Engineer: How does an antibody grip a surface where greasy side chains lie among histidines, acids and arginines, covering the former while giving the latter polar partners? That is the problem at this site on the cobalamin biosynthesis protein CbiX from Eubacteriales.

The target is: MKSEIILLGHGSRRAEANQGLLVVAEKVSRIMGQEVTPAYMAHDKPSLPEAVEGKIKDGATKIVIMPLFLFRGMHVTVDIHEELQEIREQHPEVEIIFTRELGADDGIASLASFRIKEALGE

The starting Fv is: VH: QVQLVQSGAEVKKPGASVKVSCKASGYTFTVYDFSWVRQAPGQGLEWMGWIDPGESDSSYNQKLQGRVTMTTDTSTSTAYMELRSLRSDDTAVYYCARTEWDLPFTLAYWGQGTLVTVSS VL: DIVMTQSPDSLAVSLGERATINCKSSQSVFFEEKNLNFLTWYQQKPGQPPKLLIYWASRRASGVPDRFSGSGSGTDFTLTISSLQAEDVAVYYCQSYDDDILTFGQGTKLEIK

Predicted structure:
């Protein structure tokens, strides 16, 4: 059994904005002690289906997708479903699992509070 | 792999309360919302509400007028539905159901149902 | 508040024949931005919980036989069973979504003639 990790971001037409995902993926990889592959919904590579197909080609039987979004919006869920539909049909033996999205986590609130306090001189 | 196993049948008197459990297995409990759906004998399906176990957030069908409470216990991967001030027309099979992450308005997995009979 | 109305309330169809079930919503379920209809069909066999059959009006759920198809748009939807099998005896429900509320149709009972 081979499990692979994909960190999924929205992507931006501004190339510099897309570097944040790479930095987070490297940090998560160090914490996990395992390769973490970035993927983008749009505007950069690899796309979600490219990343998933690449992992399957490399022998993955379980793929964990971490959606790096604050919210699970209707647009993104539709897009993710459409992009993975063919892969699920072609590779029914591969388990594709979502984590909970990053979301409204206490950790996010703590980080935001820290940034606000810095701006307030606290 | 995904399984939703509900508690057993209950017989209650009018005015009592019932609490139905739904134990989830085969996935990460906090990722997916639950809905509760009931079905009176010979009748159709009635949506009762949903709960998000990750945020402990919920919303209820207004027709139940504050008689329903949905909770979860993440340590046991169990969702609960409590219906208070029972009436005879609350006699029904009560189902829990779960969505897919990427299909949030579609009930993909269902528990086996729990018959609650309310009679005097 | 959306209202879902199915027709007929019941029907009997001979084995191997086509069965057609209609669902009408009081409001459009069309999601224009993705060109999709948020309309779901469920099958409930006697003594069993409901089972997801069709989502987004026309997409078959995993494991659903090809004889089941969904069509329609906006407010008018159809579930078709192209060649009725004995195991298709069930009650069929359509379901819409609006403003975090799920609404079911009243159901259509399908029997073998």
């Amino acid at each position: 059994m081979k499990s692979e990790i994909i960190l999924l971001g929205h992507g931006s037409r501004r190339a510099e904005a897309n570097q944040g995902l790479l930095v987070v993926a490297e940090k998560v990889s160090r914490i996990m002690g395992q390769e973490v592959t970035p993927a983008y919904m749009a505007h950069d590579k690899p796309s979600l289906p490219e990343a998933v197909e690449g992992k399957i080609k490399d022998g993955a039987t379980k793929i964990v997708i971490m959606p790096l979004f604050l919210f699970r919006g209707m647009h993104v869920t539709v897009d993710i479903h459409e992009e993975l539909q063919e892969i699920r049909e072609q590779h029914p033996e591969v388990e594709i699992i979502f984590t909970r999205e990053l979301g409204a986590d206490d950790g996010i609130a703590s980080l935001a509070s820290f940034r606000i306090k810095e701006a307030l001189g606290e | 792999q995904v399984q939703l196993v509900q508690s057993g049948a209950e017989v209650k008197k009018p005015g009592a309360s019932v609490k139905v459990s739904c134990k989830a297995s085969g996935y990460t409990f906090t990722v997916y919302d639950f809905s509760w759906v009931r079905q009176a004998p010979g009748q159709g399906l009635e949506w009762m509400g949903w709960i998000d176990p990750g945020e402990s957030d919920s919303s209820y069908n207004q027709k139940l007028q504050g008689r329903v409470t949905m909770t979860t216990d993440t340590s046991t991967s169990t969702a609960y539905m409590e219906l208070r001030s029972l009436r005879s027309d609350d006699t029904a099979v009560y189902y829990c159901a779960r969505t897919e992450w990427d299909l949030p308005f579609t009930l993909a997995y269902w528990g086996q149902g729990t018959l609650v009979t309310v009679s005097s | 508040d959306i209202v879902m109305t199915q027709s007929p309330d019941s029907l009997a169809v001979s084995l191997g024949e086509r069965a057609t079930i209609n669902c009408k919503s009081s409001q459009s379920v069309f999601f224009e931005e993705k060109n999709l209809n948020f309309l779901t069909w469920y099958q409930q066999k006697p003594g069993q919980p409901p089972k997801l059959l069709i989502y987004w009006a026309s997409r078959r759920a995993s494991g659903v036989p090809d004889r089941f198809s969904g069509s329609g748009s906006g407010t008018d939807f159809t579930l078709t069973i192209s060649s009725l099998q004995a195991e298709d005896v069930a009650v069929y429900y359509c379901q819409s979504y609006d403003d975090d509320i799920l609404t079911f149709g009243q159901g259509t009972k399908l029997e073998i003639k």

Analyst: Every structure and outcome here is computed rather than measured, with effects judged by comparing predicted interfaces. Numbering runs sequentially along each chain, and binder residues are marked VH or VL. Each step is compared with the template, the best design so far.

Engineer: What does VL Leu36Ile do?

Analyst: It is predicted to leave binding about the same, so the template stays. In CDR-L1, both side chains rest against target Val78, which suggests that this hydrophobic contact tolerates either branching pattern. VH Trp101 also picks up target Phe69, without evident benefit.

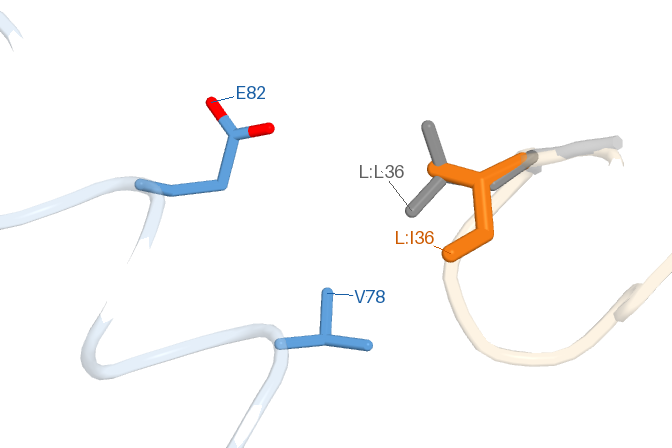
VL Leu36Ile is shown with target Val78 and Glu82, the old side chain in gray, the new in orange and the target residues in blue. Throughout, dashed lines are the polar contacts of just the one model drawn; the text follows the consensus of the predictions, so the two can differ.

Engineer: And VH Asp52Asn with VL Leu36Val?

Analyst: The pair is predicted to improve binding and enters the template. In CDR-H2, a salt bridge to target Arg100 gives way to neutral packing, while the shorter VL Val36 only grazes target Val78. VH Trp101 gains packing with target Phe69, and VL Lys34 with target Asp79, but VH Thr30 loses a backbone hydrogen bond to target Arg100. These mixed changes don't clearly explain the gain, and neither substitution can take sole credit.

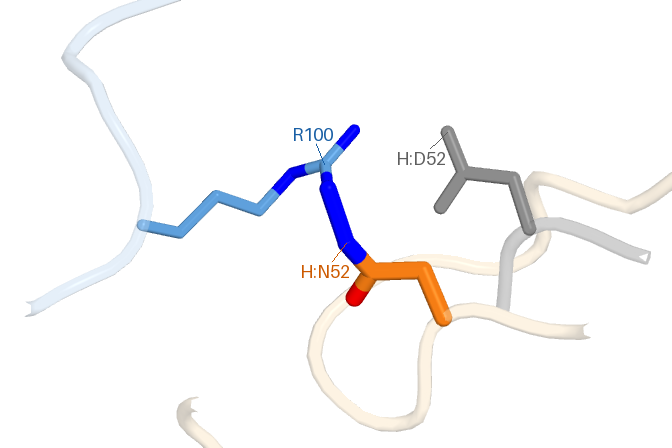
VH Asp52Asn is shown with target Arg100.

Engineer: What about the same exchange in CDR-H3, VH Asp102Asn?

Analyst: That is predicted to impair binding, and it is dropped. The aspartate lies against target Ile80 and His81, hydrogen-bonds to that histidine and forms a salt bridge with target Arg88. Asparagine makes only glancing contacts, and neighboring VH Trp101 trades target Pro67 and Phe69 for Leu84 and Arg88. Since the size hardly changes, the charge probably helps position the loop.

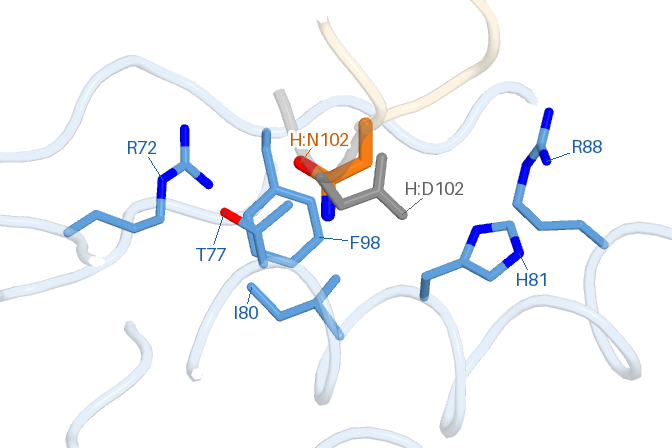
VH Asp102Asn is shown with target residues including Ile80, His81 and Arg88.

Engineer: How do VH Thr28Tyr and VH Pro104Tyr fare together?

Analyst: They are predicted to impair binding severely, so neither is kept. The CDR-H1 threonine only brushes target Lys62 and Ile97, and the CDR-H3 proline target Thr77. The variant has no reliable placement from which to read contacts. Added bulk or lost loop rigidity could be responsible.

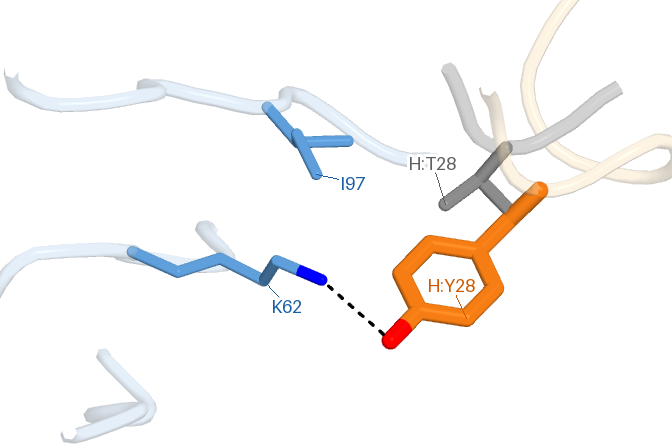
VH Thr28Tyr is shown with target Lys62 and Ile97.

Engineer: What happens with VL Arg59Gly?

Analyst: It is predicted to impair binding, and the arginine stays. From CDR-L2, that long cationic side chain pairs with target Glu82 and hydrogen-bonds to target Gln85. Glycine holds no lasting contact, so losing those polar links is the likely cost.

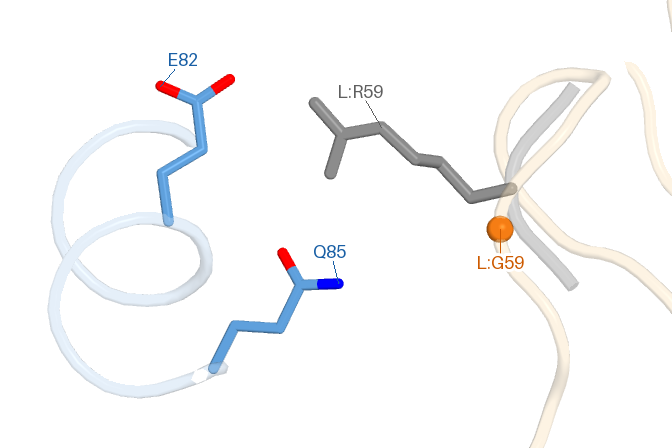
VL Arg59Gly is shown with target Glu82 and Gln85.

Engineer: And VH Val31Leu?

Analyst: This step is predicted to improve binding and gives a new template. Either CDR-H1 residue sits against target Thr99, but with leucine, target Arg100 gains backbone hydrogen bonds with VH Thr30 and VH Tyr32, and a hydrogen bond with VH Asn52. The longer side chain may help by settling its neighbors against the target loop.

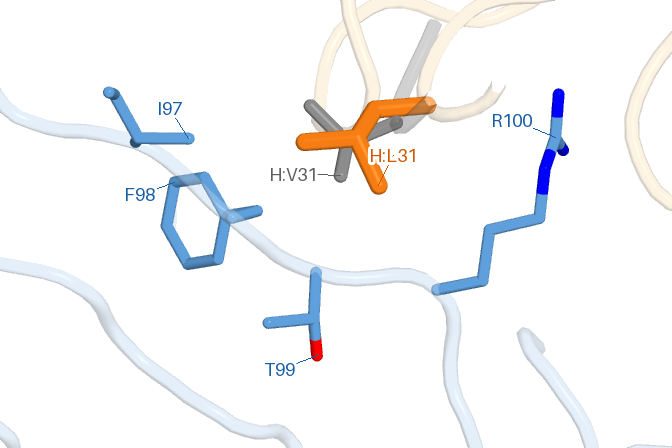
VH Val31Leu is shown with target Ile97, Phe98, Thr99 and Arg100.

Engineer: What does VH Gly54Tyr do?

Analyst: Predicted binding hardly moves, and the template keeps glycine. That CDR-H2 residue scarcely reaches target Arg100, whereas tyrosine leans on it and hydrogen-bonds to target Asp105. The contacts don't explain why this brings no gain.

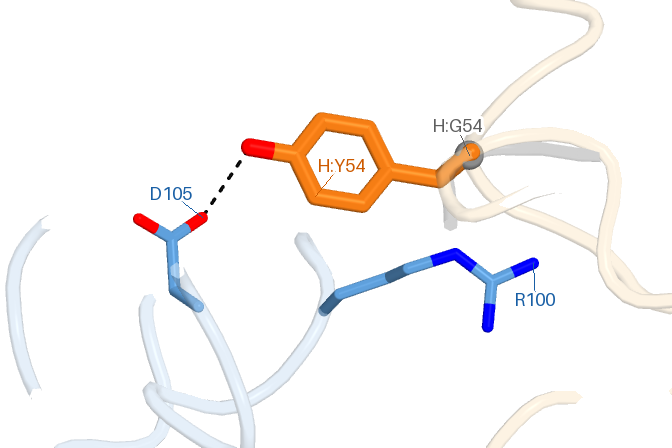
VH Gly54Tyr is shown with target Arg100 and Asp105.

Engineer: How about VH Trp101Met with VH Pro104Thr?

Analyst: Together they are predicted to impair binding greatly, and both are discarded. The tryptophan nestles among target Pro67, Phe69, Arg72, Thr77, Ile80 and Phe98, with a backbone hydrogen bond to target Arg72 and a hydrogen bond to target Glu101. The proline merely skims the surface, and the variant cannot be placed with confidence. Flexible methionine lacks the broad ring and its NH donor, a plausible cause, though replacing proline may also reshape CDR-H3.

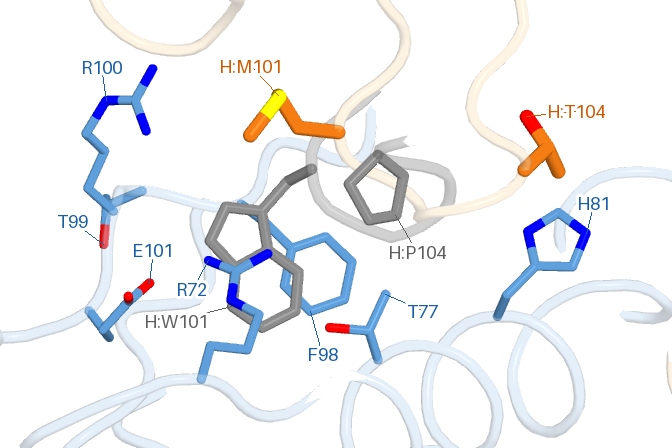
VH Trp101Met and VH Pro104Thr are shown with target residues including Arg72, Thr77, Phe98 and Glu101.

Engineer: And VL Phe38Tyr with VL Tyr55Trp?

Analyst: This combination is predicted to impair binding sharply, leaving the template unchanged. The CDR-L1 phenylalanine covers target Met74 and Val78, while the framework tyrosine both touches and hydrogen-bonds to target His81. No dependable arrangement emerges for the variant. A hydroxyl may suit the hydrophobic patch poorly, or tryptophan may crowd the histidine, but the effects can't be separated.

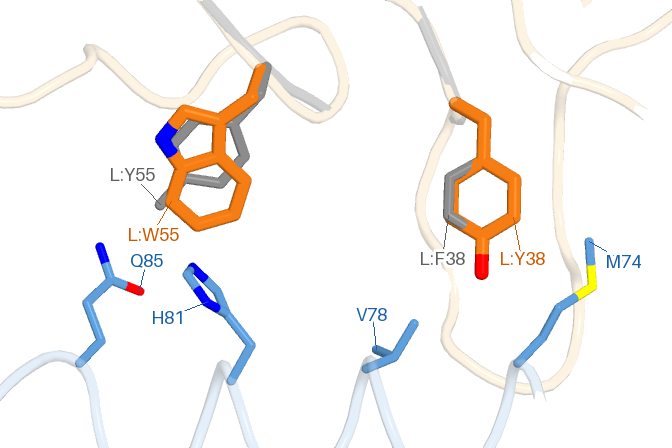
VL Phe38Tyr and VL Tyr55Trp are overlaid on the template's pose with target Met74, Val78, His81 and Gln85.

Engineer: What comes of VH Thr106Val with VL Tyr97Leu?

Analyst: They are predicted to improve binding, and both are carried forward. Neither residue at VH position 106, in CDR-H3, steadily touches the target, and the CDR-L3 leucine gives up tyrosine's contact with target Met74. The contacts therefore don't account for the gain. Better packing within the antibody is only a guess.

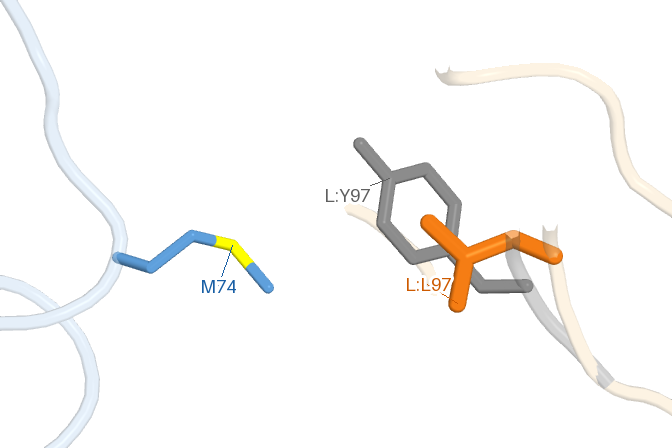
VL Tyr97Leu is shown with target Met74.

Engineer: What does VL Trp56Val do?

Analyst: It is predicted to impair binding severely, so tryptophan remains. Its CDR-L2 ring spans target Val78, His81 and Glu82, and with valine the complex has no trustworthy pose. A small branched side chain probably cannot cover that stretch of helix.

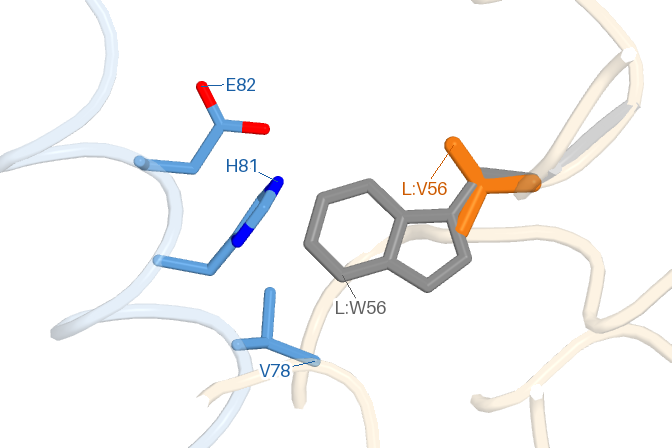
VL Trp56Val is overlaid on the template's pose with target Val78, His81 and Glu82.

Engineer: How does VH Gly54Tyr fare on this template?

Analyst: Again binding is predicted to stay about level, so it isn't adopted. Glycine now has no stable contact, and tyrosine once more meets target Arg100 and hydrogen-bonds to target Asp105. Perhaps the cost of displacing water from those charged groups offsets the new contacts.

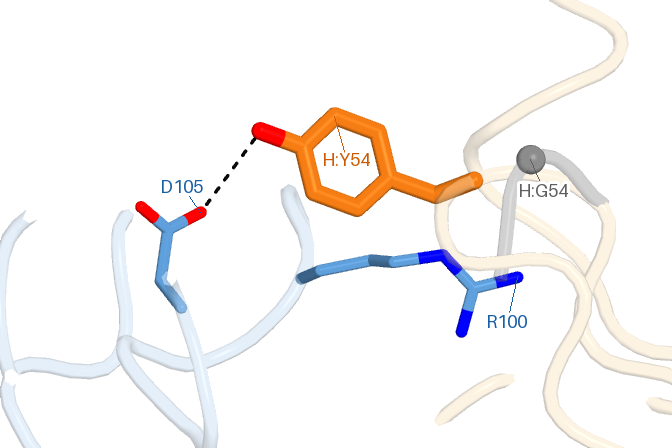
VH Gly54Tyr is shown beside target Arg100 and Asp105.

Engineer: What about VH Pro53Arg with VL Lys34Phe?

Analyst: The pair is predicted to impair binding and is set aside. Where the CDR-H2 proline grazes target Arg100, arginine gains a salt bridge to target Glu101 but brings positive charge near target Arg72 and Arg100. In CDR-L1, phenylalanine adds target Met74 yet forfeits lysine's salt bridge to target Asp79, and VL Phe31 and VL Glu33 lose contacts. Either substitution could be costly.

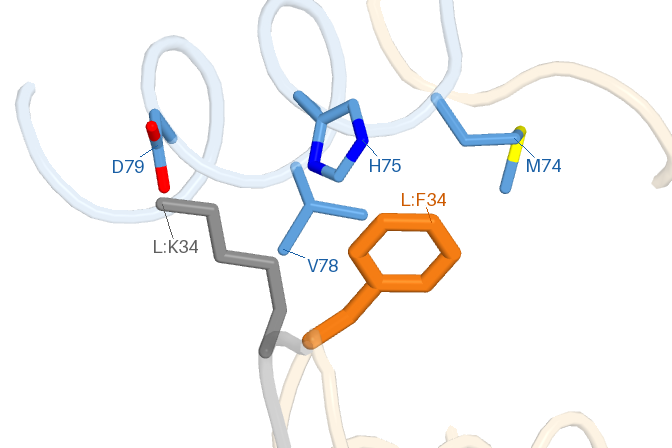
VL Lys34Phe is shown with target Met74, His75, Val78 and Asp79.

Engineer: And VH Gly54Tyr with VH Glu55Tyr?

Analyst: No real change in binding is predicted, and the template stands. Neither original residue steadily contacts the target. VH Tyr54 repeats its earlier contacts, while VH Tyr55 lies against target Ala104 and Asp105 and hydrogen-bonds to the backbone of target Leu102 and Asp105, without evident benefit.

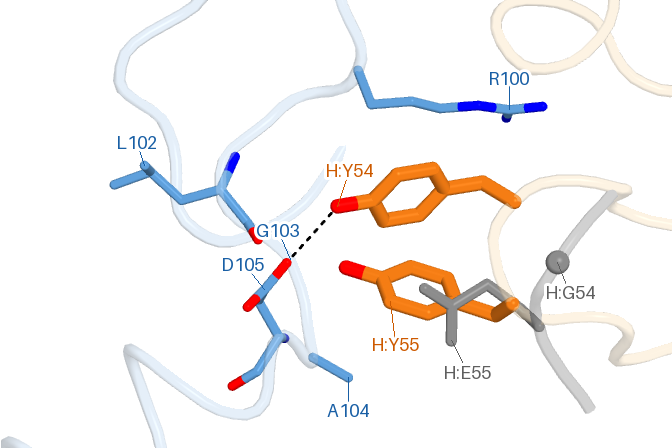
VH Gly54Tyr and VH Glu55Tyr are shown with target residues including Arg100, Leu102, Ala104 and Asp105.

Engineer: How about VH Asn52Asp with VL Glu33Asn?

Analyst: They are predicted to impair binding greatly and are not kept. VH Asn52 only brushes target Arg100, VL Glu33 rests on target His75, and the variant has no reliable placement. The starting design accommodates VH Asp52, so the VL substitution or the changed context may matter.

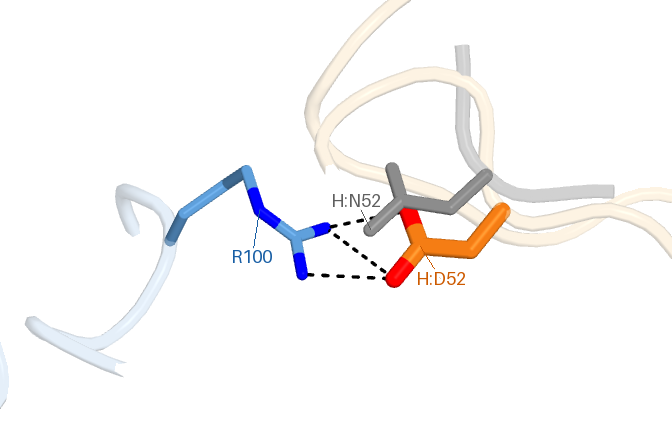
VH Asn52Asp is shown with target Arg100.

Engineer: Which design is best overall?

Analyst: The one carrying VH Val31Leu, Asp52Asn and Thr106Val with VL Leu36Val and Tyr97Leu. It is predicted to bind far better than the start, with moderate confidence in the modelled interface.

Its sequence is: VH: QVQLVQSGAEVKKPGASVKVSCKASGYTFTLYDFSWVRQAPGQGLEWMGWINPGESDSSYNQKLQGRVTMTTDTSTSTAYMELRSLRSDDTAVYYCARTEWDLPFVLAYWGQGTLVTVSS VL: DIVMTQSPDSLAVSLGERATINCKSSQSVFFEEKNVNFLTWYQQKPGQPPKLLIYWASRRASGVPDRFSGSGSGTDFTLTISSLQAEDVAVYYCQSLDDDILTFGQGTKLEIK

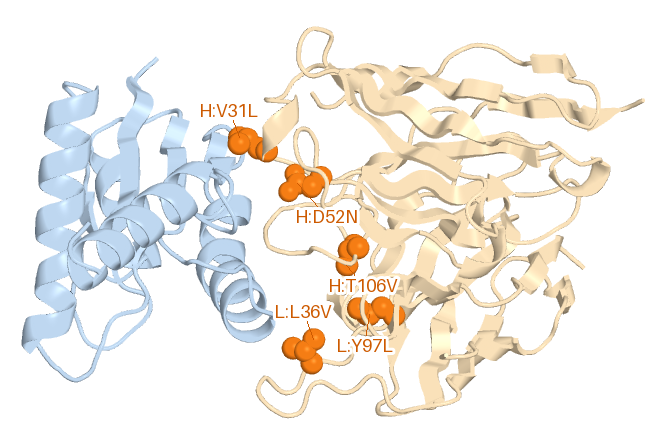
The final complex is shown with the target in pale blue, the binder in pale orange and side chains that differ from the start as orange spheres.

Engineer: What does this target want from a binder?

Analyst: The predictions favor broad aromatic rings: VL Trp56 across the helix and, on evidence from paired substitutions, VH Trp101 in its largely hydrophobic niche, with VL Phe38 and Tyr55 along the helix. They favor matched charges, with VH Asp102 facing target Arg88, VL Arg59 facing target Glu82 and possibly VL Lys34 facing target Asp79. Leucine is preferred to valine at VH position 31. They argue against shrinking the tryptophans, removing those charges and perhaps placing another cation beside the target's arginines, while extra tyrosine contacts from CDR-H2 bring no predicted gain.